# Designing an antibody Fv against GspF

The target is general secretion pathway protein GspF, from bacteria, and the sequence used here may be just one domain of it. The binding site is mostly helical, with acidic side chains lying among hydrophobic ones.

Target sequence: MSLRRARSVDEYVEWVRQAVFEVDDLRDCLEYESEDLATFPAFLDPLEAGIKAIYTAMKDGSYAFGREDLPFMDLAGKYAEEIPFHTLLKQINETHRRGIDVGGDDA

Starting Fv: VH: EVQLVESGGGLVQPGGSLRLSCAASGFTFQIAAIHWVRQAPGKGLEWVAYIFVYFGSISYADSVKGRFTISADTSKNTAYLQMNSLRAEDTAVYYCARYHYRRRDGTLTTYWGQGTLVTVSS VL: DIQMTQSPSSLSASVGDRVTITCRASQSVNNRLAWYQQKPGKAPKLLIYSATSLQSGVPSRFSGSRSGTDFTLTISSLQPEDFATYYCQQLRRLPRTFGQGTKVEIK

Predicted structure:
């Protein structure tokens, strides 16, 4: 399956906003439905923090594209089967590394 | 739009078996818990079982332990309640339900199917 | 298991009356208590969650309160459409037990 990049700045920001919603929803479900000991996955806190940092940087204008993987990508790769939105994270990362897709389809 | 749809109810003799299905849509099934709640005719609500899909965690009411088995298939967004060794007291409308809590604004939303009737009668 | 003792089992009241229904938990459930309204042939409808929080779209004549393990649903001025059976449910522990129900009949 080929990864796509966001086709506009608005779509890219929306993908990051969606990732914030997805990580919040995962935590909410774990907290509400894990009635015994809360055994949160070790990746959850750093993943949440990393996603929210990118979104905050976009909102305050300090976000910059770069050549390197986003800080949470090692976690997203390692725990991919436990993260239902990991493909969204990969596409955010591809857009981060290569910029907005302004030229036709790469299908 | 979140939807839960139960199916598989019907008439069965004591000692028989049925499998109920709870087809879910409009939310990420992999992170959800699905609860089964039943209501015998003219009686109150009784919690029956749950599955927390993310961990595969399962719990049953004492009244059904050993006879009922809950499972989930994430590829079909469906939870199942396999009911064996059915008794007359298992006659009820069976609902599946989801509780969706959001810490951010402190809200709880509950989603219920329309229910499926199970009748256990000679 | 946490037992939920709900009272009364039934009541009759006139339109405009103040109606009070109580639930007592056999042990602490914190604020994880819900109140439902159920009309014949329908699934339960959430009225109150977290002991005191009114669900969106529910009329303001409904309210919930908590004193320790004692919980109260109040209808400040009963309306004809409030004919129904009411249930509490604790949401802290499995099994998520219900009260026995209160049938409210309008005179």
């Amino acid at each position: 399956m080929s990864l796509r990049r966001a086709r506009s700045v608005d779509e890219y920001v929306e993908w990051v906003r969606q990732a914030v919603f997805e990580v919040d929803d995962l935590r909410d479900c774990l907290e509400y439905e894990s009635e015994d000991l809360a055994t949160f996955p070790a990746f959850l806190d750093p993943l949440e923090a990393g996603i929210k940092a990118i979104y905050t940087a976009m909102k305050d204008g300090s976000y910059a594209f770069g050549r390197e993987d986003l800080p949470f990508m090692d976690l997203a790769g390692k725990y991919a089967e436990e993260i239902p939105f990991h493909t969204l994270l990969k596409q955010i990362n591809e857009t981060h590394r290569r910029g907005i897709d302004v030229g036709g389809d790469d299908a | 739009e979140v939807q839960l749809v139960e199916s598989g109810g019907g008439l069965v003799q004591p000692g028989g078996s049925l499998r109920l299905s709870c087809a879910a849509s409009g939310f990420t099934f992999q992170i959800a818990a699905i609860h089964w709640v039943r209501q015998a005719p003219g009686k109150g609500l009784e919690w029956v079982a749950y599955i927390f899909v993310y961990f595969g965690s399962i719990s049953y009411a004492d009244s059904v332990k050993g006879r009922f088995t809950i499972s989930a298939d994430t590829s079909k967004n469906t939870a199942y309640l396999q009911m064996n060794s059915l008794r007359a007291e298992d006659t009820a409308v069976y609902y599946c339900a989801r509780y969706h809590y959001r810490r951010r604004d402190g809200t709880l939303t509950t989603y219920w199917g329309q229910g499926t009737l199970v009748t256990v009668s000679s | 298991d946490i037992q939920m003792t709900q009272s009364p089992s039934s009541l009759s009241a006139s339109v405009g009356d103040r109606v009070t229904i109580t639930c007592r938990a056999s042990q602490s459930v914190n604020n994880r208590l819900a109140w439902y309204q159920q009309k014949p042939g329908k699934a339960p409808k959430l009225l109150i969650y977290s002991a005191t929080s009114l669900q969106s779209g529910v009329p303001s004549r409904f309210s919930g309160s908590r004193s320790g393990t004692d919980f109260t649903l109040t209808i400040s001025s009963l309306q004809p459409e409030d004919f129904a059976t009411y249930y509490c449910q604790q949401l802290r522990r499995l099994p998520r037990t219900f009260g026995q129900g209160t049938k409210v009949e309008i005179k």

H: and L: mark the binder's heavy and light chains, and residues without a prefix belong to the target. Numbering is sequential along each chain. Every structure and outcome here comes from computer prediction, and none is measured in the laboratory. Each round modifies the baseline, the best design so far, and is compared with it.

## Round 1

What happens when H:Q30N/H:T107S trims two polar side chains?

Prediction: The variant is predicted to bind far more weakly. In the baseline, H:Gln30 hydrogen-bonds to the Glu81 backbone and rests on Pro84, while H:Thr107 has no lasting contact. The variant cannot be placed reliably on the target. Asparagine may be too short, but neither substitution is tested alone.

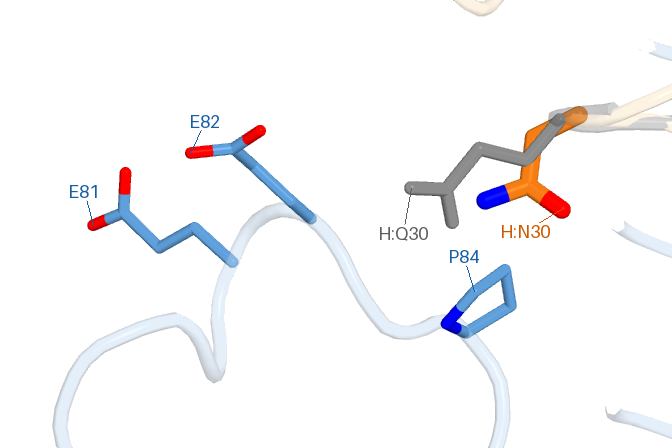
H:Q30N near Glu81, Glu82 and Pro84, with the old side chain gray, the new one orange and target residues blue. Each close-up shows one of several predicted models, with close polar atoms joined by dashes; the text follows the consensus of the predictions, so the two can differ.

## Round 2

Can asparagine stand in for histidine in CDR-H3, as H:H100N?

Prediction: This substitution is expected to reduce affinity sharply. H:His100 hydrogen-bonds to Asp25, and with asparagine there, no dependable binding mode emerges. An amide can also form hydrogen bonds, so reach or geometry may matter.

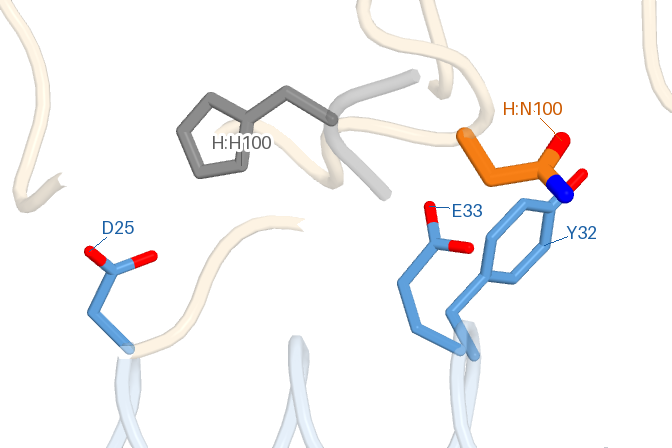
H:H100N laid onto the earlier design's pose, with Asp25, Tyr32 and Glu33.

## Round 3

What about H:H100M/H:R103H, in the same loop?

Prediction: The pair underperforms badly in silico. It replaces both the partner of Asp25 and H:Arg103, which forms salt bridges with Asp24, Asp28 and Glu31. The new complex is too uncertain to read, but methionine and a mostly neutral histidine plausibly offer these acids little.

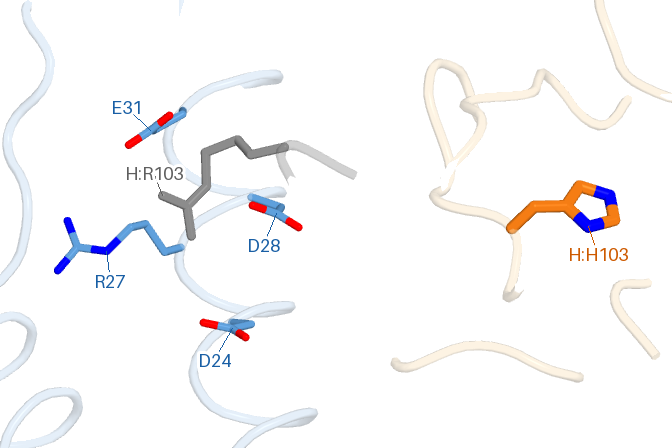
H:R103H laid onto the earlier design's pose, with Asp24, Arg27, Asp28 and Glu31.

## Round 4

How does H:R103P fare by itself?

Prediction: It is expected to be a weaker binder. Proline still lies against Asp28, but the arginine's salt bridges go, as does its backbone hydrogen bond to Asp28. Proline has neither a charge nor a backbone NH, which may account for this. H:Ile31 also loses touch with Pro84.

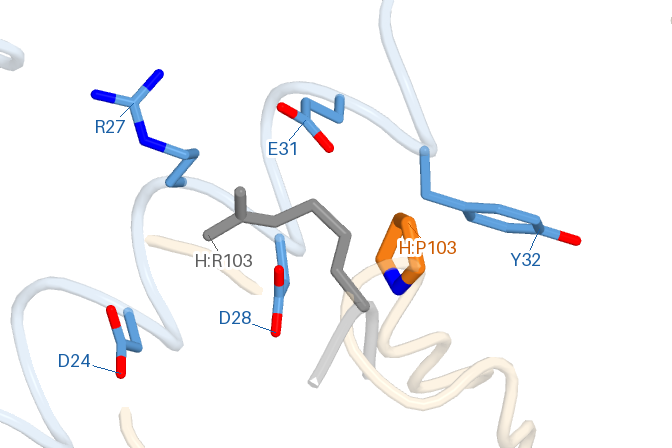
H:R103P with Asp24, Arg27, Asp28, Glu31 and Tyr32.

## Round 5

What follows when H:R104D/L:R96Y replaces an arginine in each chain?

Prediction: Binding is predicted to be much weaker. L:Arg96 in CDR-L3 forms a salt bridge with Glu33, whereas H:Arg104 has no regular partner. The variant finds no convincing placement. Losing the bridge could be responsible, as could adding negative charge near an acidic surface.

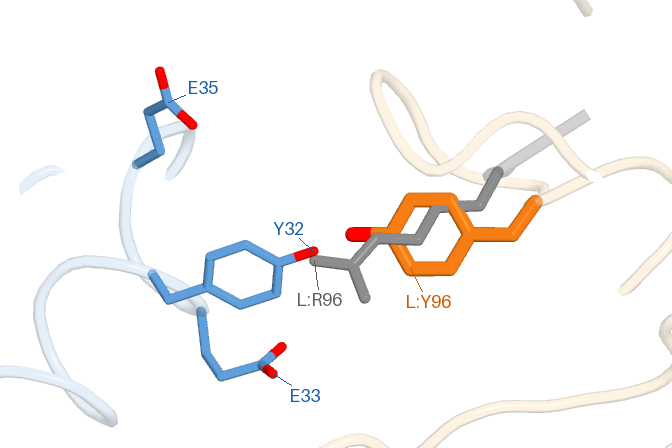
L:R96Y beside Tyr32, Glu33 and Glu35.

## Round 6

What if H:I31G/L:L91A shrinks two hydrophobic side chains?

Prediction: A far weaker binder is expected. H:Ile31 in CDR-H1 nestles against Asp25, Leu26, Cys29 and Pro84, while glycine only grazes that patch. L:Leu91 and its replacement both make marginal contact. H:Gln30 loses its bond to Glu81, and gains elsewhere, including H:Tyr54 against Pro41, do not compensate. The missing isoleucine seems the likelier cause.

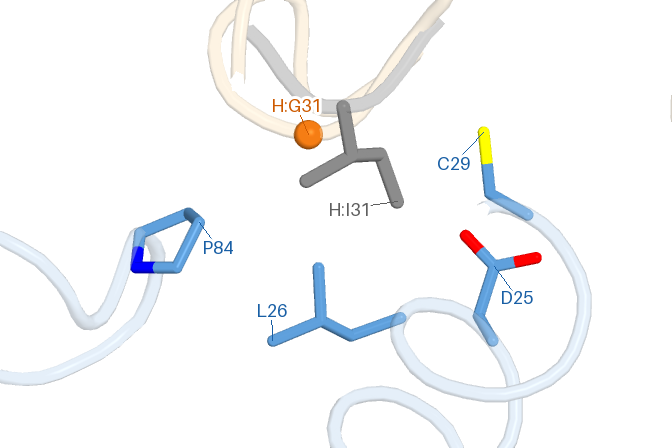
H:I31G among Asp25, Leu26, Cys29 and Pro84.

## Round 7

Where does H:R103K/L:R32Y leave the design?

Prediction: Expected affinity is about the same, and the baseline stays. Lysine keeps the Glu31 salt bridge and the backbone bond to Asp28, but gives up the bridges to Asp24 and Asp28. In CDR-L1, L:Tyr32 loses the arginine's contact with target Tyr32. Possibly offsetting this, H:Tyr50 settles against Glu33 and the L:Leu91 backbone bonds to target Tyr32.

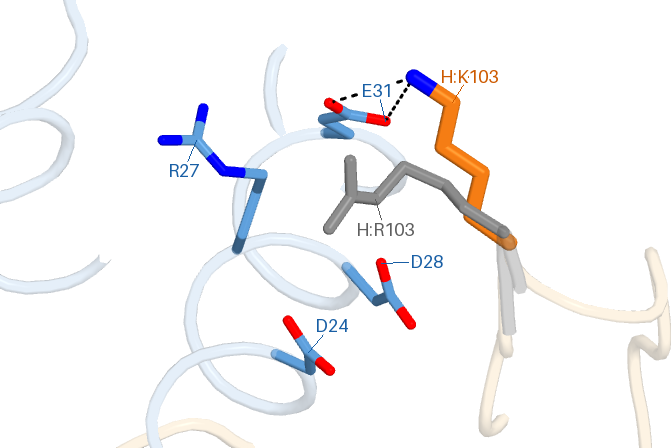
H:R103K with Asp24, Arg27, Asp28 and Glu31.

## Round 8

And if that lysine comes with a CDR-H2 substitution, in H:F52Y/H:R103K?

Prediction: This combination is expected to reduce affinity greatly. H:Phe52 sits against Leu30 and Glu33 in the baseline, while the variant has no trustworthy pose. Because the lysine is tolerated in round 7, suspicion falls on tyrosine's added hydroxyl, although that round also alters the light chain.

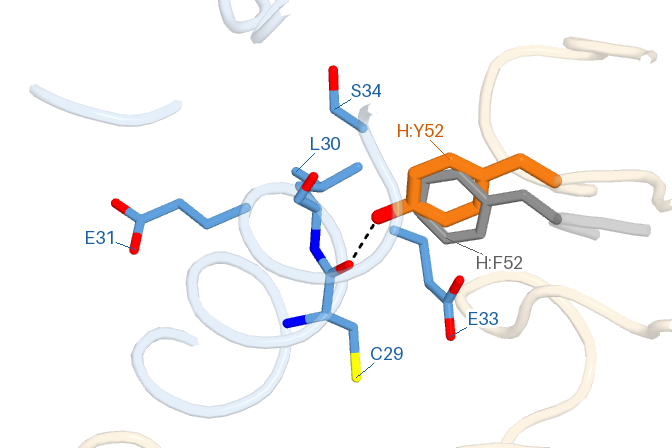
H:F52Y near Cys29, Leu30, Glu31, Glu33 and Ser34.

## Round 9

What does H:R98D/H:Y99K do at the base of CDR-H3?

Prediction: It underperforms by a wide margin in silico. H:Arg98 only brushes Cys29, and H:Tyr99 only brushes Tyr32 and Glu33, yet the variant cannot be positioned with confidence. Such light contacts do not explain the result, though loop shape or charge might.

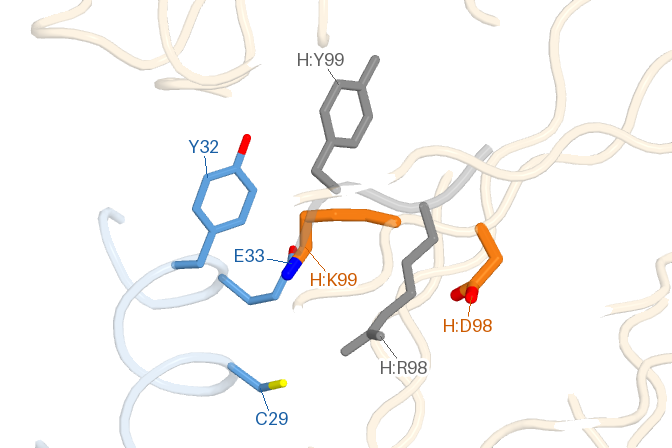
H:R98D/H:Y99K with Cys29, Tyr32 and Glu33.

## Round 10

How does CDR-H1 respond to H:T28A?

Prediction: The design is predicted to bind much more weakly. H:Thr28 leans on Pro84, and with alanine the whole binding mode becomes uncertain. Threonine's hydroxyl or branched shape may help seat the loop, though this contact hardly explains so large an effect.

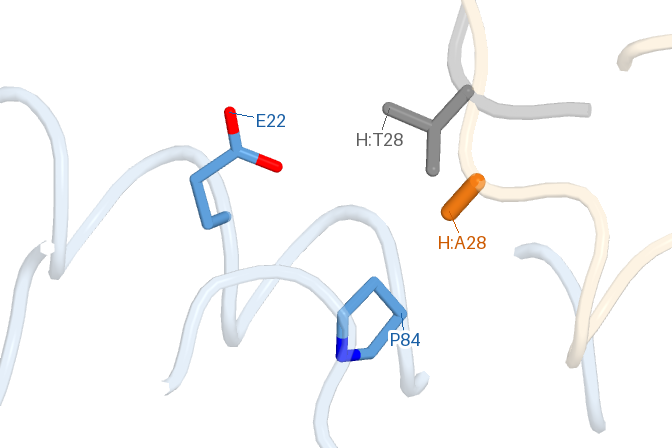
H:T28A with Glu22 and Pro84.

## Round 11

What comes of placing phenylalanine in CDR-L1, with L:R32F?

Prediction: The variant is predicted to bind more tightly and becomes the baseline. L:Arg32 lies against target Tyr32, whereas the phenylalanine makes no persistent contact. The gains appear elsewhere: target Tyr32 now meets L:Arg96 and hydrogen-bonds to the L:Leu91 backbone, and H:Arg103 presses against Glu31. The benefit therefore looks indirect.

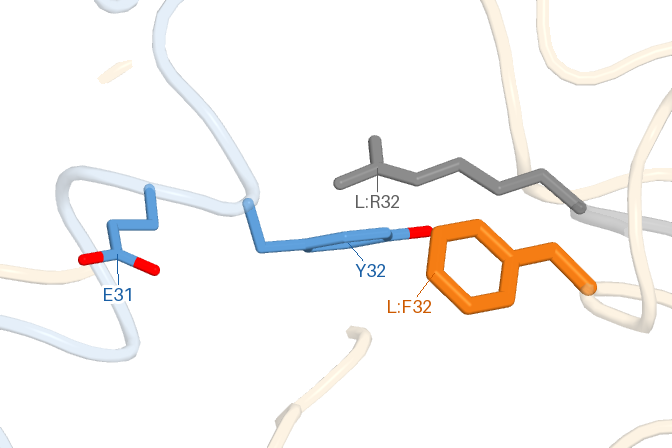
L:R32F beside target Glu31 and Tyr32.

## Round 12

What if H:F55R/L:L94N makes two hydrophobic positions polar?

Prediction: The pair is expected to enhance affinity, and both substitutions carry forward. H:Phe55 touches Leu30 and Pro41; arginine keeps the Leu30 contact and hydrogen-bonds to the Thr39 backbone. L:Leu94 merely skims Glu35, while asparagine hydrogen-bonds to it. H:Phe52 also gains Cys29. Both new side chains appear to satisfy polar groups on the target, so neither earns sole credit.

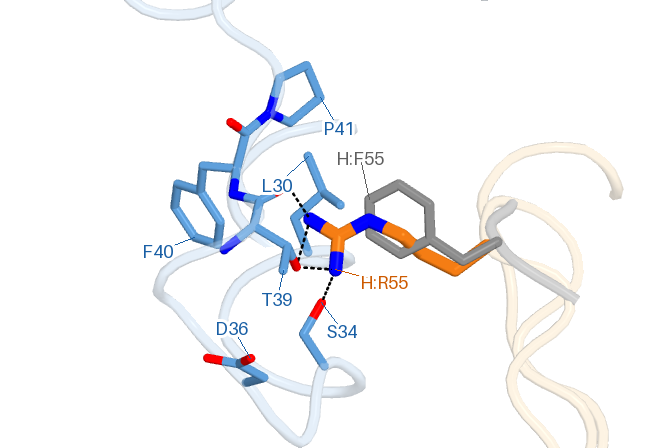
H:F55R with Leu30, Thr39, Pro41 and nearby target residues.

## Round 13

How do two histidines fare, in H:Q30H/H:F52H?

Prediction: This is expected to be a much weaker binder. H:Gln30 engages the Glu81 backbone and Pro84, and H:Phe52 covers Cys29, Leu30 and Glu33. No reliable complex emerges afterward. A smaller, more polar ring may suit the Leu30 patch poorly, but either substitution could be responsible.

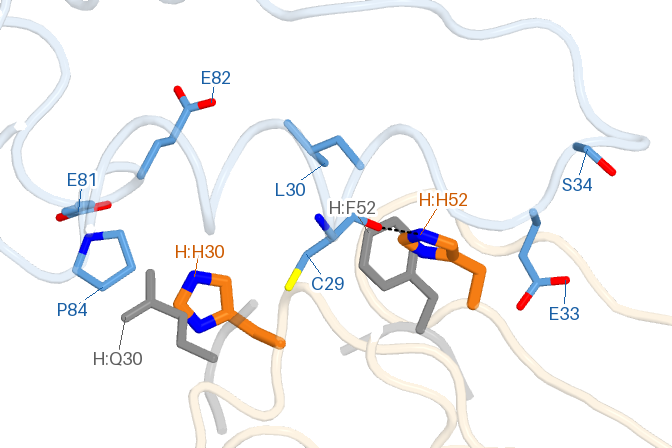
H:Q30H/H:F52H with target residues including Cys29, Leu30, Glu33, Glu81 and Pro84.

## Round 14

What is the effect of H:H100R/H:R103K?

Prediction: The pair outperforms the baseline in silico and replaces it. H:Arg100 lies against Tyr32 in place of histidine's bond to Asp25, and H:Lys103 retains no steady contact, surrendering the bridges to Asp24 and Asp28.

The surrounding contacts shift too. H:Thr28 trades Pro84 for a hydrogen bond to Glu22, H:Ile31 gains Phe85, H:Tyr54 gains Pro84, and H:Gln30 releases Glu81. H:Tyr101 leaves Tyr32 and rests on Phe21. In this design H:Arg98, H:Arg102 and H:Arg104 pair with Asp25, Asp28 and Glu14, respectively. The gain probably reflects a repositioned CDR-H3 that matches the acidic surface better.

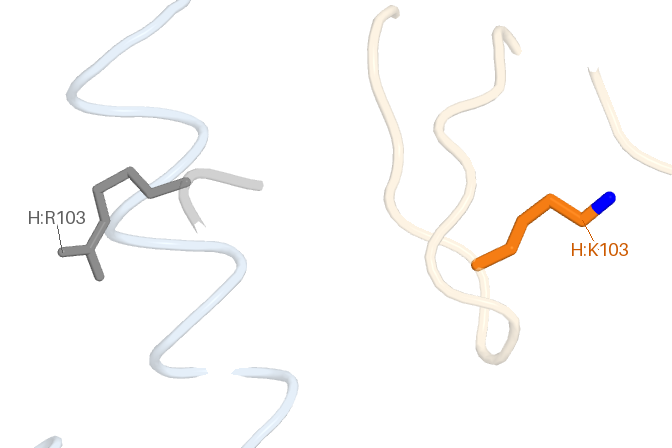
H:R103K with the old binder laid onto the new pose and no target residue close enough to draw.

## Round 15

How does the design take H:I31N/H:Y99R?

Prediction: Far weaker binding is predicted. H:Ile31 now spans Asp25, Leu26, Cys29, Pro84 and Phe85, while H:Tyr99 scarcely reaches Glu33. The variant's placement is unresolved. As in round 6, losing hydrophobic bulk is a plausible cause, though again a second substitution clouds the inference.

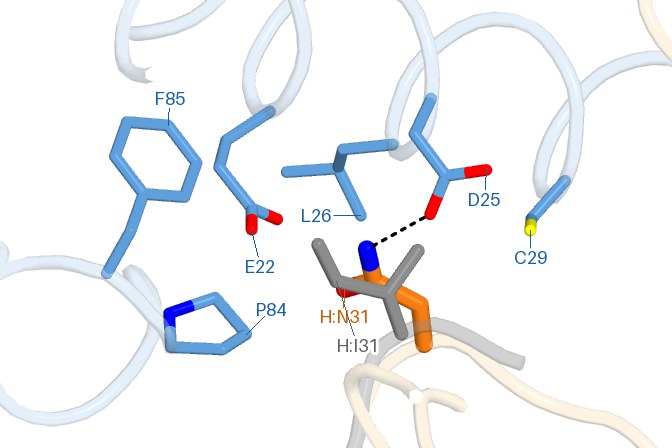
H:I31N with Glu22, Asp25, Leu26, Cys29, Pro84 and Phe85.

## Round 16

What happens when H:A33Y/H:R100M adds a ring and removes a charge?

Prediction: The variant underperforms heavily in silico. H:Ala33 fits against Glu33; tyrosine extends that contact to Cys29 and Tyr32 and bonds to the Cys29 and Glu33 backbones. Methionine, like arginine, rests on Tyr32. Glu33 gains H:Arg55 and H:Ser57 as partners but loses its hydrogen bonds with H:His35 and H:Tyr50, and H:Ile31 loses Phe85. The ring may disturb a better arrangement, or the lost charge may matter.

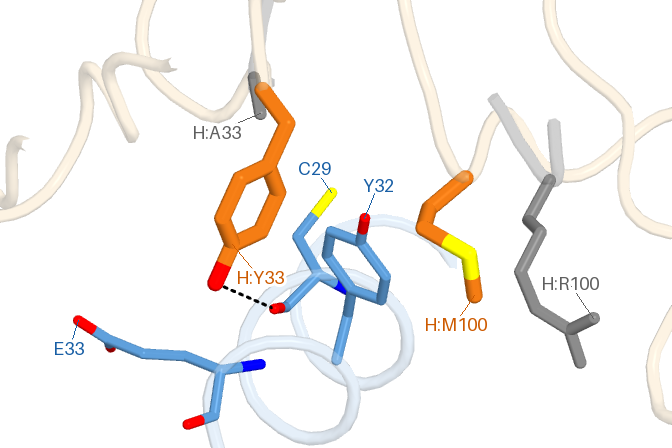
H:A33Y/H:R100M with Cys29, Tyr32 and Glu33.

## Round 17

Does H:R102H make a difference?

Prediction: It is expected to reduce affinity substantially. The arginine's salt bridge with Asp28 dwindles to a glancing touch. H:Arg100 picks up Asp25 and CDR-H1 regains some earlier contacts, but H:Thr28 loses Glu22, H:Ile31 loses Phe85 and H:His35 loses Glu33. This single substitution suggests that H:Arg102 anchors the arrangement reached in round 14.

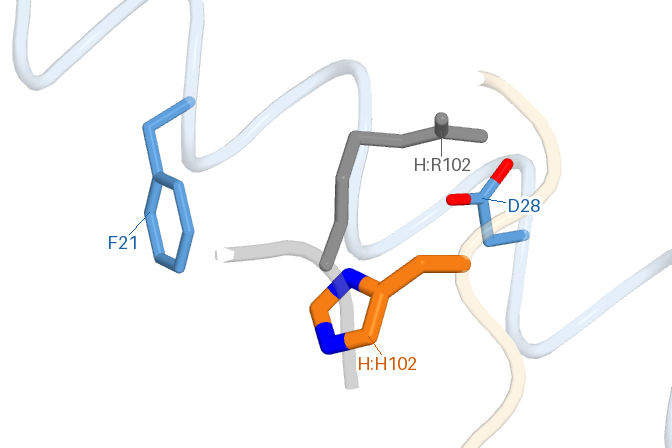
H:R102H near Phe21 and Asp28.

## Round 18

What do an extra charge and a longer amide bring, in H:Y101R/L:N94Q?

Prediction: The design is expected to be a far weaker binder. H:Tyr101 contacts Phe21, whereas arginine turns to Tyr32, which H:Arg100 vacates. L:Gln94 still touches Glu35 but lacks asparagine's hydrogen bond. H:Arg100 and H:Lys103 gain bridges to Asp25 and Glu31, while H:Ile31 loses Phe85 and H:Tyr54 loses Pro84. The added salt bridges apparently cannot repay these losses.

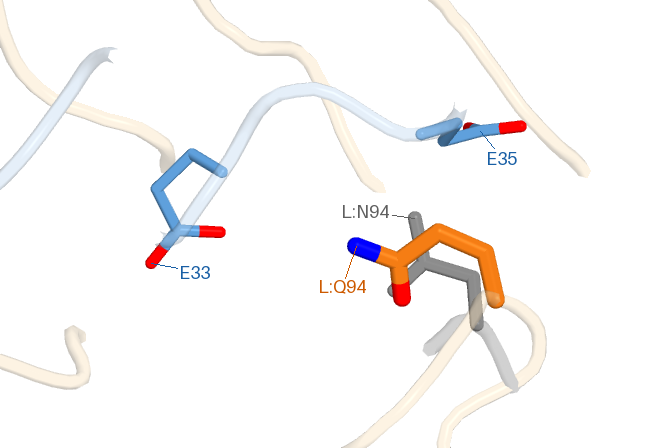
L:N94Q beside Glu33 and Glu35.

## What this target wants from a binder

The best design is that of round 14, carrying H:F55R/H:H100R/H:R103K/L:R32F/L:L94N. It is predicted to bind far more tightly than the starting Fv, and its interface is modelled with confidence.

Final Fv: VH: EVQLVESGGGLVQPGGSLRLSCAASGFTFQIAAIHWVRQAPGKGLEWVAYIFVYRGSISYADSVKGRFTISADTSKNTAYLQMNSLRAEDTAVYYCARYRYRKRDGTLTTYWGQGTLVTVSS VL: DIQMTQSPSSLSASVGDRVTITCRASQSVNNFLAWYQQKPGKAPKLLIYSATSLQSGVPSRFSGSRSGTDFTLTISSLQPEDFATYYCQQLRRNPRTFGQGTKVEIK

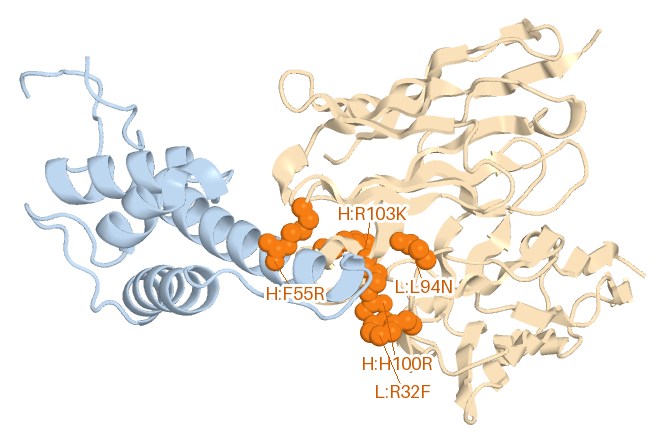
The final complex, with the target pale blue, the binder pale orange and side chains that differ from the start as orange spheres.

The predictions favor hydrophobic cover for Leu26, Cys29, Leu30, Pro84 and Phe85, supplied by branched H:Ile31 and aromatic H:Phe52 and H:Tyr54. Aromatic H:Tyr101 meets Phe21, while L:Phe32 now joins H:Arg100 against target Tyr32.

Around this core, they favor arginines placed to meet particular acids: H:Arg98 with Asp25, H:Arg104 with Glu14, L:Arg96 with Glu33 and, best supported, H:Arg102 with Asp28. Hydrogen bonds complete the interface, from H:Thr28 to Glu22, H:Arg55 to Thr39 and L:Asn94 to Glu35. Small H:Ala33 appears to leave room for H:His35 and H:Tyr50 to hold Glu33.

Single substitutions argue against H:T28A, H:H100N, H:R103P and H:R102H. With less certainty, paired ones argue against shrinking H:Ile31, making it or H:Phe52 more polar, enlarging H:Ala33, or putting aspartate in CDR-H3. Overall, the predictions favor polar contacts that leave the hydrophobic core intact.